Student: The target is a DUF493 domain-containing protein: MNIIDNTHQHRNAEEFYSSLKEKLEENHQFPEEYLFKFIFPNDNEKLSEIYRIFDGLQYTINTRESANGKYISTSIQVFVMDAQQVIHLYQEVQKIEGVVAL

The starting antibody Fv, numbered sequentially along each chain, is: VH: EVQLLESGGGLVQPGGSLRLSCAASGFTFSDYSMSWVRQAPGKGLEWVSSILARNDNTYYADSVKGRFTISRDNSKNTLYLQMNSLRAEDTAVYYCARNGGVGPYSLDALDVWGQGTTVTVSS VL: QAVLTQPASLSASPGASASLTCTLRSGFNVGDEDIYWYQQKPGSPPQYLLRYQSDKNKQQGSGVPSRFSGSKDASANAGILLISGLQSEDEADYYCMITDGPDLVFGGGTKLTVL

The two are predicted to dock like this:
């Protein structure tokens, strides 16, 4: 294997989520309520994908359009058992094109 | 300790260009989204641009779209703002700021700020 | 027209409390927003103070004293920054912020004078 040039590299997703898991475990006492906030293009299909990802969980959801109507902001408060469940939910949401988390 | 240090400001004529840099230290730079915020003399804060931690998605205030480009080099822990077609109203102190939060692609609180670098656009 | 409106100035005495308001334009509901607050002392960069969504969903900035707190006035459609036990070093400009889609939107700022 040749030496890999990292001058333009972003951390790969596995490294990012491993680091995130450590931060979650350090900053939370699971099980607890966890607040997800997502912003995505104003597209009803994307909102439906969010609902499917959280289906079967106990959550409260609020949505709002941005002033220019181009984006939807969604707050989802979910009771989660551990950091891995939070990671799994982020990973599922990341599959939705154009999602931003807060 | 977490630190952000801007550089590259100066005096430039209208229509000119400048590239601002922001050197980051004390944290895992690639984990955080970053923003530029400016403040014209005697005025309030105005968000300029943000770049996400993971996918390099970029967002711009309408006042700078098409003229400014935010970028980052994670290997150098450095954030950049390329400013082209500068106008008198771009005169401001430009602050580099870190978007806080632990979620992916975060655009949460601006929890760390640099000292700022001054850009003056004058004929 | 502006998304966030703050009074330009406010004065209060040392030891008293100051209540700084951040009013959202029609079309926004303060109950749905995270309200972020920043302090800027003369000659210095801004410093993050806190975020307030609700009593159960808030964040104090690193090193920010507990005498700084957030709340909301739903009837006025406003976020509120409360500073209790005012000290002379609290004399500063104060900015509120929300997110609007991916945009970070600041209020015009309030200059707090402690005299």
């Amino acid at each position: 294997m040749n030496i890999i040039d990292n001058t333009h590299q972003h951390r790969n997703a596995e490294e990012f989520y491993s680091s995130l898991k450590e931060k979650l475990e350090e900053n939370h006492q699971f099980p607890e309520e966890y607040l997800f906030k997502f912003i995505f293009p104003n597209d009803n299909e994307k909102l439906s994908e969010i609902y499917r990802i959280f289906d079967g969980l106990q959550y409260t959801i609020n949505t709002r359009e941005s002033a220019n109507g181009k984006y939807i902001s969604t707050s989802i408060q979910v009771f989660v058992m551990d950091a891995q469940q939070v990671i799994h939910l982020y990973q599922e949401v990341q599959k939705i094109e154009g999602v931003v988390a807060l | 300790e977490v630190q952000l240090l801007e550089s590259g400001g100066g005096l430039v004529q209208p229509g000119g260009s400048l590239r601002l840099s922001c050197a980051a230290s004390g944290f895992t730079f690639s984990d955080y989204s970053m923003s530029w915020v400016r403040q014209a003399p005697g005025k309030g804060l105005e968000w300029v641009s943000s770049i996400l931690a993971r996918n390099d998605n970029t967002y711009y205030a309408d006042s700078v779209k098409g003229r400014f480009t935010i970028s980052r080099d994670n290997s150098k822990n450095t954030l950049y703002l390329q400013m082209n077609s500068l106008r008198a109203e771009d005169t401001a102190v430009y602050y580099c700021a870190r978007n806080g939060g632990v979620g992916p692609y975060s655009l949460d609180a601006l929890d760390v700020w640099g000292q700022g670098t001054t850009v003056t656009v004058s004929s | 027209q502006a998304v966030l409106t703050q009074p330009a100035s406010l004065s209060a005495s040392p030891g008293a409390s100051a209540s700084l308001t951040c009013t959202l334009r029609s079309g926004f509901n303060v109950g749905d927003e995270d309200i972020y607050w920043y302090q800027q002392k003369p000659g210095s960069p801004p410093q993050y103070l806190l975020r307030y969504q609700s009593d159960k969903n808030k964040q104090q900035g690193s090193g920010v004293p507990s005498r700084f707190s957030g709340s909301k006035d739903a009837s006025a459609n406003a976020g509120i920054l409360l500073i209790s036990g005012l000290q002379s070093e609290d004399e500063a400009d104060y900015y509120c912020m929300i997110t609007d889609g991916p945009d970070l939107v600041f209020g015009g700022g309030t200059k707090l004078t402690v005299l």

Tutor: All structures and effects here are a model's predictions, plausible but unverified by experiment.

Student: The first step changes light Asp100 to Lys. The aspartate forms a salt bridge with target Arg64, rests against Ser66 and Ala67, and hydrogen-bonds to Ala67's backbone. Would the antibody bind any differently?

Tutor: Yes, far more weakly, the model predicts, and no reliable pose emerges. Lysine probably turns attraction to target Arg64 into repulsion. The starting design remains the current lead.

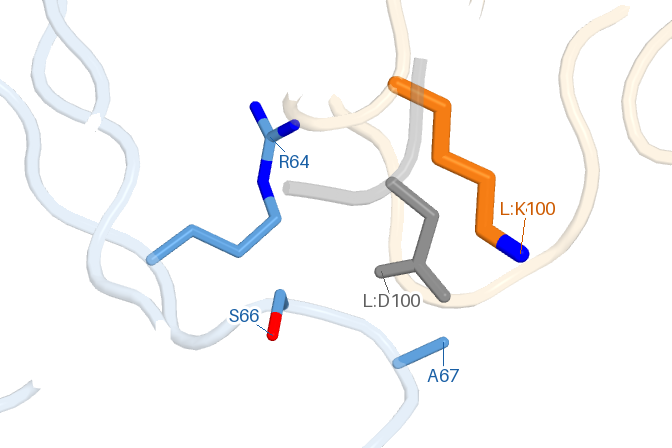
Light Asp100 to Lys beside target Arg64, Ser66 and Ala67, with the old side chain gray, the new one orange and target residues blue. Only one of the repeated predictions is pictured each time, with dashes for its possible hydrogen bonds; only those that persist from model to model count as bonds in the text.

Student: Next come light Glu33 to Asp and light Gly101 to Leu. Glu33 pairs with target Arg64, while Gly101 grazes target Ile39, Ser66, Tyr71 and Ser73. What is the predicted consequence?

Tutor: A steep decline, so neither stays. The complex is uncertain, but aspartate may be too short for the salt bridge, or leucine too bulky for the glycine's space.

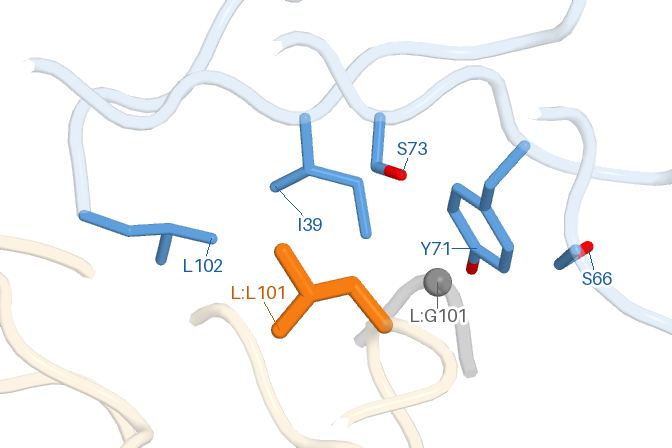
Light Gly101 to Leu among target Ile39, Ser66, Tyr71 and Ser73.

Student: Now heavy Pro104 to Tyr and light Thr99 to Ile. The proline lies against target Phe16, Tyr90 and Ala101; the threonine has a backbone hydrogen bond with target Arg64. Tighter, looser or the same?

Tutor: Tighter, by prediction, making this the current lead. Tyr104 meets target Leu20, Ile99 only brushes Arg64, and light Asp100 stops packing against target Ala67. An aromatic ring may suit that hydrophobic helix surface, though either change could be responsible.

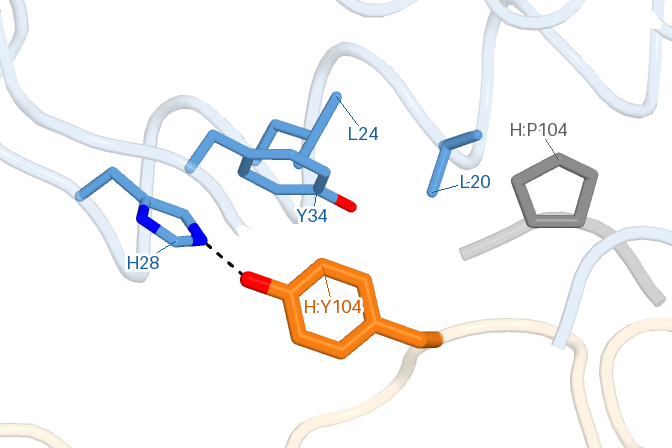
Heavy Pro104 to Tyr near target Leu20, Leu24, His28 and Tyr34, with the old binder laid onto the new pose.

Student: What is the effect of light Phe28 to Glu with light Pro102 to Ile? Phe28 leans on target Arg64 and Ala67, and Pro102 on target Ile39 and Tyr71.

Tutor: Strongly negative in the model, so both go. The pose shifts, and although Ile102 keeps the proline's partners, Glu28 scarcely reaches Ala67. Losing aromatic cover over Arg64, or proline's rigidity, may be the cost.

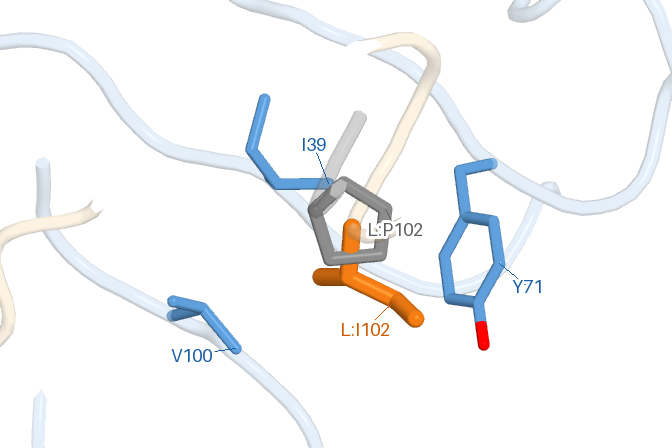
Light Pro102 to Ile beside target Ile39, Tyr71 and Val100.

Student: Would you keep light Gly101 to Lys with light Pro102 to Val? The glycine skims target Ile39, Ser66, Ser73 and Leu102; the proline contacts target Ile39 and Tyr71.

Tutor: Drop them; predicted binding suffers badly. No dependable pose is available to explain it, but this loop may need glycine and proline to turn properly.

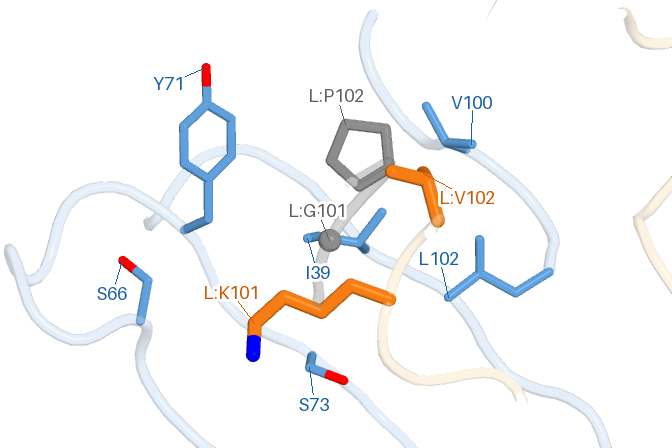
Light Gly101 to Lys and Pro102 to Val near target Ile39, Ser66 and Tyr71.

Student: Would light Pro102 to Tyr alone, at that same contact with target Ile39 and Tyr71, alter binding?

Tutor: Yes, it is expected to be much weaker, so proline stays. The tyrosine keeps both partners, reaches target Val100 and hydrogen-bonds to target Gly98's backbone. But the binder moves: light Asp32 gains a backbone hydrogen bond with target Lys37, while heavy Arg54 and Leu107 lose target Phe16 and Leu102, respectively. The local gains apparently cannot repay the disruption.

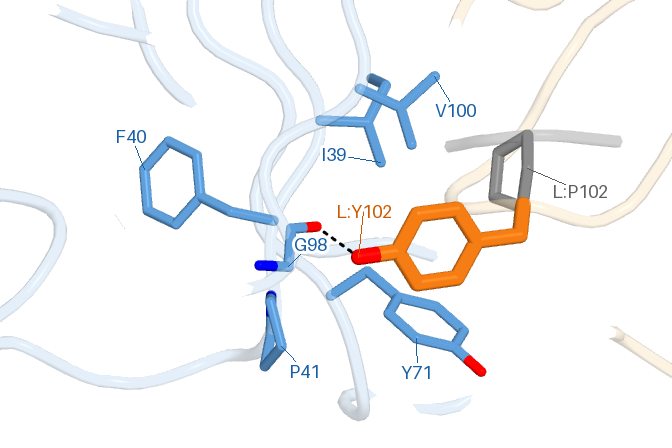
Light Pro102 to Tyr near target Ile39, Tyr71, Gly98 and Val100.

Student: Take heavy Arg54 to Gly with light Asp34 to Phe. Arg54 rests on target Phe16, and Asp34 forms a salt bridge with target Lys37. The predicted consequence?

Tutor: Improvement, and both enter the current lead. Gly54 has no lasting contact, while Phe34 nestles against target Leu35, Lys37 and Leu102. In the shifted pose, heavy Leu107 trades target Leu102 for Val100 and a backbone bond with Ala101. The ring plausibly suits the leucines and lysine's hydrocarbon stem, but its contribution isn't isolated.

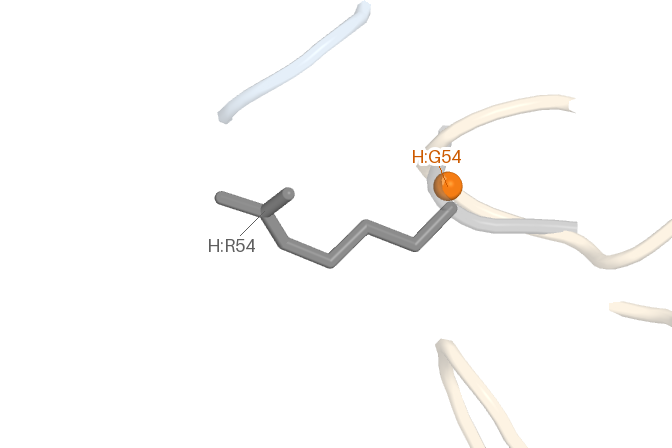
Heavy Arg54 to Gly, with the old binder laid onto the new pose and no target residue close enough to draw.

Student: Your verdict on heavy Tyr59 to Phe with light Glu33 to Arg? Tyr59 touches target Tyr71, and Glu33 pairs with target Arg64.

Tutor: Much looser, as computed, so both are discarded. The model cannot place the binder confidently. I suspect repulsion between the arginines, although the missing tyrosine hydroxyl could also matter.

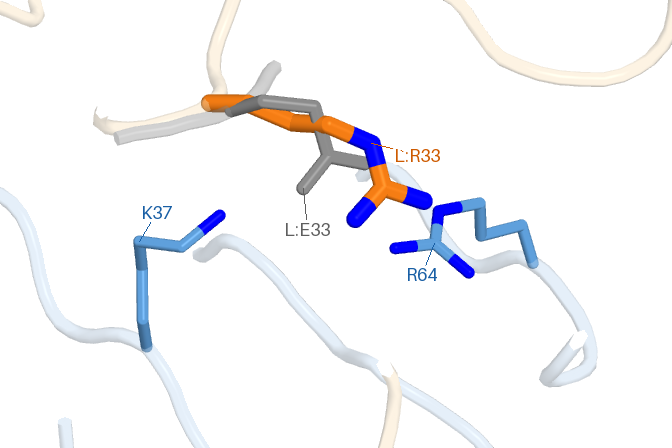
Light Glu33 to Arg near target Lys37 and Arg64, with the variant laid onto the earlier pose.

Student: What effect comes from heavy Ser30 to Phe with light Pro102 to Gln? The serine hardly reaches target Asn12; the proline sits against target Tyr71.

Tutor: A very negative predicted one, leaving the current lead unchanged. As the pose moves, Phe30 meets target His8 and Arg11, and Gln102 hydrogen-bonds to Tyr71 while packing against it and target Val100. These added contacts don't explain the loss; proline's backbone constraint may again be missed.

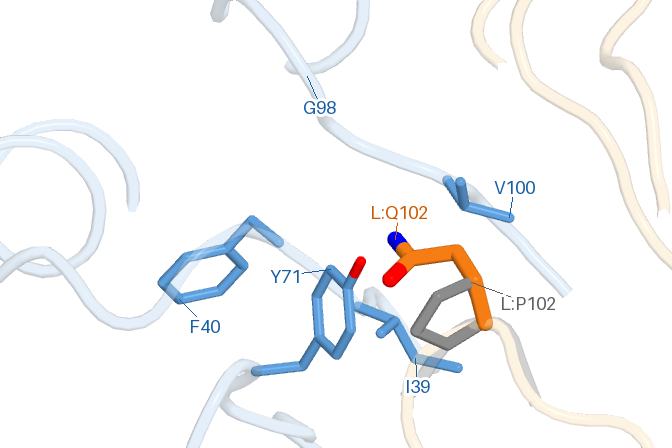
Light Pro102 to Gln near target Ile39, Tyr71 and Val100.

Student: Keep or drop light Phe34 to Gln with light Asn57 to Val? Phe34 covers target Leu35, Lys37 and Leu102, while Asn57 just grazes Leu35.

Tutor: Either way; predicted binding hardly shifts, and the current lead stands. Gln34 makes no steady contact, but Val57 settles onto Leu35, and the altered pose brings heavy Val102 and Ser106 against target Leu20 and Ala101, respectively. Gains and losses may cancel.

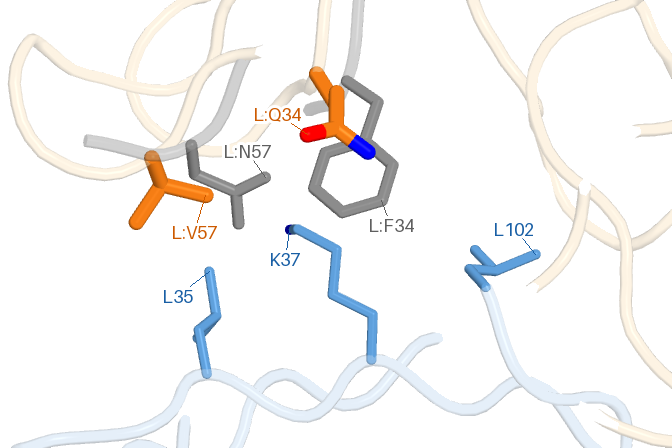
Light Phe34 to Gln and Asn57 to Val beside target Leu35, Lys37 and Leu102.

Student: Would light Gly27 to Tyr with light Gly101 to Met make a difference? Gly27 lightly touches target Arg64, and Gly101 skims target Ile39, Ser66, Tyr71 and Ser73.

Tutor: Yes, modelled binding is far weaker, so both glycines stay. Tyr27 contacts target Ala67 and hydrogen-bonds to the backbone of Glu65 and Ser66; Met101 presses on target Ile39, Tyr71 and Val100. The binder shifts, perhaps because the extra bulk forces a poorer overall fit.

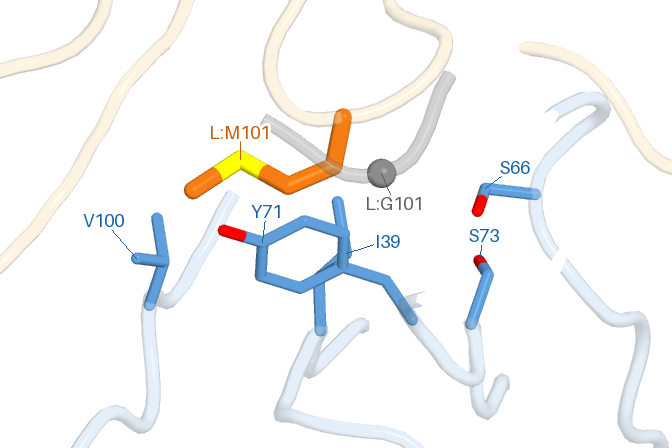
Light Gly101 to Met among target Ile39, Ser66, Tyr71 and Val100.

Student: Next is heavy Gly103 to Val, where the glycine only brushes target Phe16. A verdict on the prediction?

Tutor: Improvement, so it joins the current lead. Val103 packs against target Tyr90. The pose adjusts, bringing heavy Val102 onto Tyr90 too, and heavy Asp31 and Tyr104 onto Phe16. This lone change earns the credit, probably by filling hydrophobic space beside the target's helices.

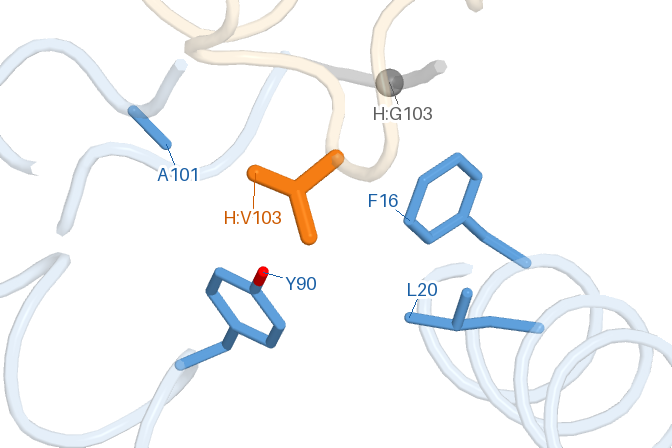
Heavy Gly103 to Val near target Phe16, Leu20, Tyr90 and Ala101.

Student: Consider heavy Tyr105 to Phe with light Phe34 to Asp. Tyr105 contacts target Phe38, Gln94, Val99, Val100 and Ala101, and hydrogen-bonds to the backbones of Tyr90 and Ala101. Phe34 covers target Leu35, Lys37 and Leu102. Tighter, looser or the same?

Tutor: Looser, by prediction, so neither is kept. Phe105 loses Phe38 and the bond to Tyr90, while Asp34 trades packing for a salt bridge with Lys37. Either the missing hydroxyl or the reduced hydrophobic contact could account for it.

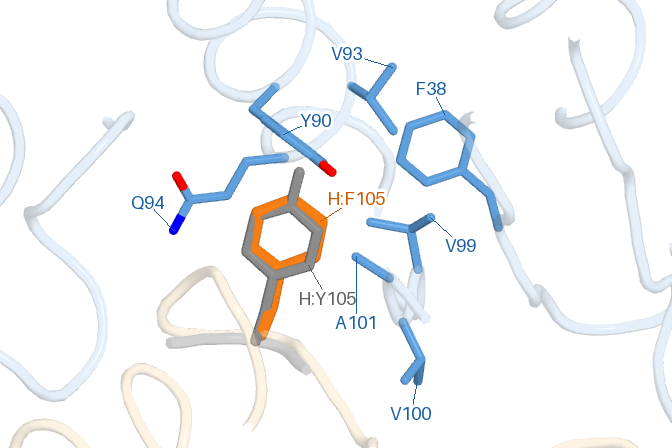
Heavy Tyr105 to Phe among target Phe38, Tyr90, Gln94 and Ala101.

Student: What is the effect of heavy Gly54 to Glu with light Asp100 to His? Gly54 grazes target His8; Asp100 pairs with target Arg64, touches Ser66 and bonds to Ala67's backbone.

Tutor: Sharply negative in the model, with no trustworthy pose, so both go. As with lysine at light position 100, losing the acidic partner of Arg64 is a likely cause, though Glu54 may contribute.

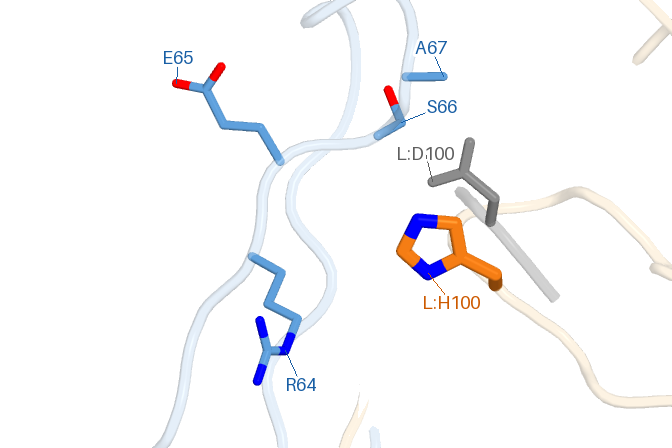
Light Asp100 to His beside target Arg64, Glu65, Ser66 and Ala67.

Student: Would you keep heavy Val102 to Thr with heavy Val103 to Gly? Both valines touch target Tyr90, and Val102 also meets target Leu20.

Tutor: Drop them; computed binding suffers. Neither replacement holds a steady contact, and heavy Tyr105 loses target Val99, Val100 and its bond to Tyr90. The valines seem to brace their neighbor as well as supply packing.

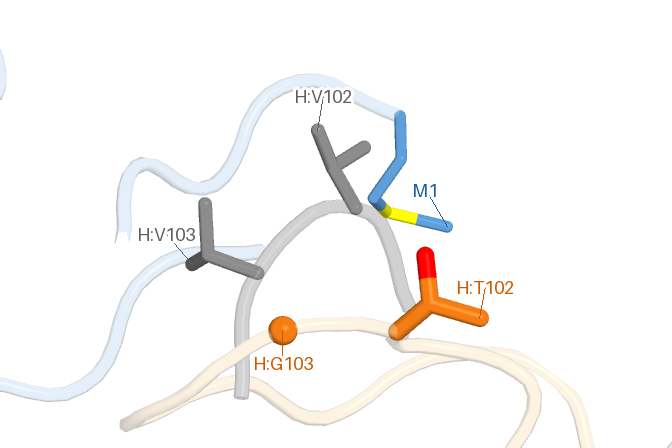
Heavy Val102 to Thr and Val103 to Gly with target Met1, the old binder laid onto the new pose.

Student: Would heavy Tyr105 to Trp with light Gln53 to Tyr bind differently? Tyr105 sits among target Phe38, Gln94 and Val99 through Ala101, bonding to the backbones of Tyr90 and Ala101. Gln53 rests on target Leu35.

Tutor: Yes, more strongly, the model predicts, and both are carried forward. Trp105 retains that packing and the Ala101 bond, adds packing against target Tyr90 and Val93, and hydrogen-bonds to target Tyr17 and Gln94 instead of Tyr90. Nearby, heavy Val103 gains target Phe16, and heavy Tyr104 gains Tyr17. Light Tyr53 still touches Leu35. Tryptophan probably fills its site more completely, though the two changes aren't separated.

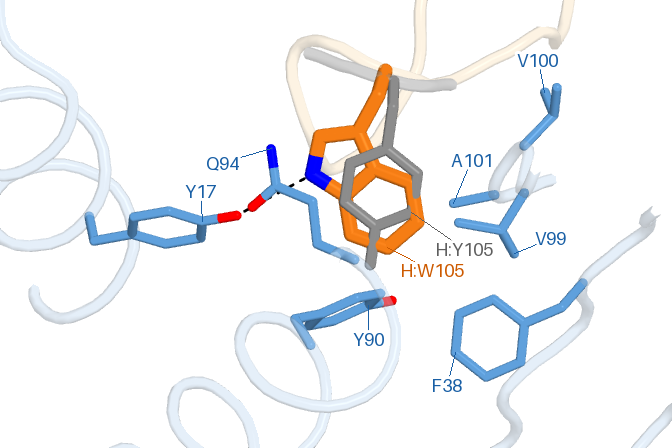
Heavy Tyr105 to Trp among target Tyr17, Phe38, Tyr90 and Gln94.

Student: Which design is best overall?

Tutor: This last one, predicted to bind far better than the start. It carries heavy Arg54 to Gly, Gly103 to Val, Pro104 to Tyr and Tyr105 to Trp, plus light Asp34 to Phe, Gln53 to Tyr and Thr99 to Ile: VH: EVQLLESGGGLVQPGGSLRLSCAASGFTFSDYSMSWVRQAPGKGLEWVSSILAGNDNTYYADSVKGRFTISRDNSKNTLYLQMNSLRAEDTAVYYCARNGGVVYWSLDALDVWGQGTTVTVSS VL: QAVLTQPASLSASPGASASLTCTLRSGFNVGDEFIYWYQQKPGSPPQYLLRYYSDKNKQQGSGVPSRFSGSKDASANAGILLISGLQSEDEADYYCMIIDGPDLVFGGGTKLTVL

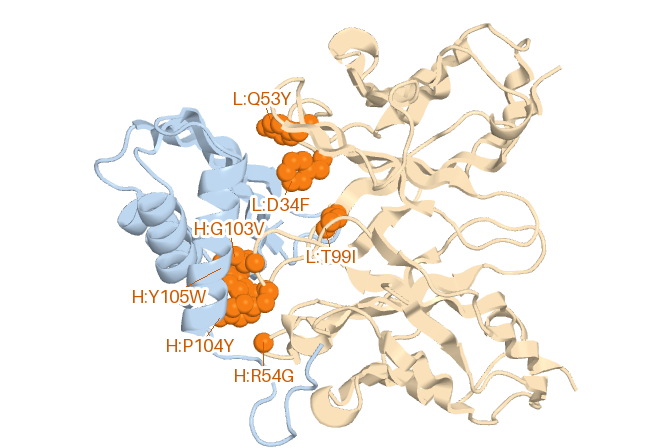
The final complex, with the target pale blue, the binder pale orange and side chains that differ from the start as orange spheres.

Student: So what does this target want from a binder?

Tutor: The predictions favor a hydrophobic, aromatic third heavy-chain loop: valines at 102 and 103 against target Phe16, Leu20 and Tyr90, tyrosine at 104, and a large ring that can hydrogen-bond at 105. Heavy Trp105 and Leu107 also pair their backbones with target Ala101.

On the light chain, they favor acidic Glu33 and Asp100 with aromatic Phe28 around target Arg64. Hydrophobic contact with target Leu35 also appears useful, though Phe34 may not be the only way to supply it.

They disfavor positive charge facing Arg64, stripping the heavy-chain valines, and replacing light Gly101 or Pro102, although most of that evidence comes from paired changes. At that light-chain turn, preserving the loop's shape seems to matter more than adding contacts.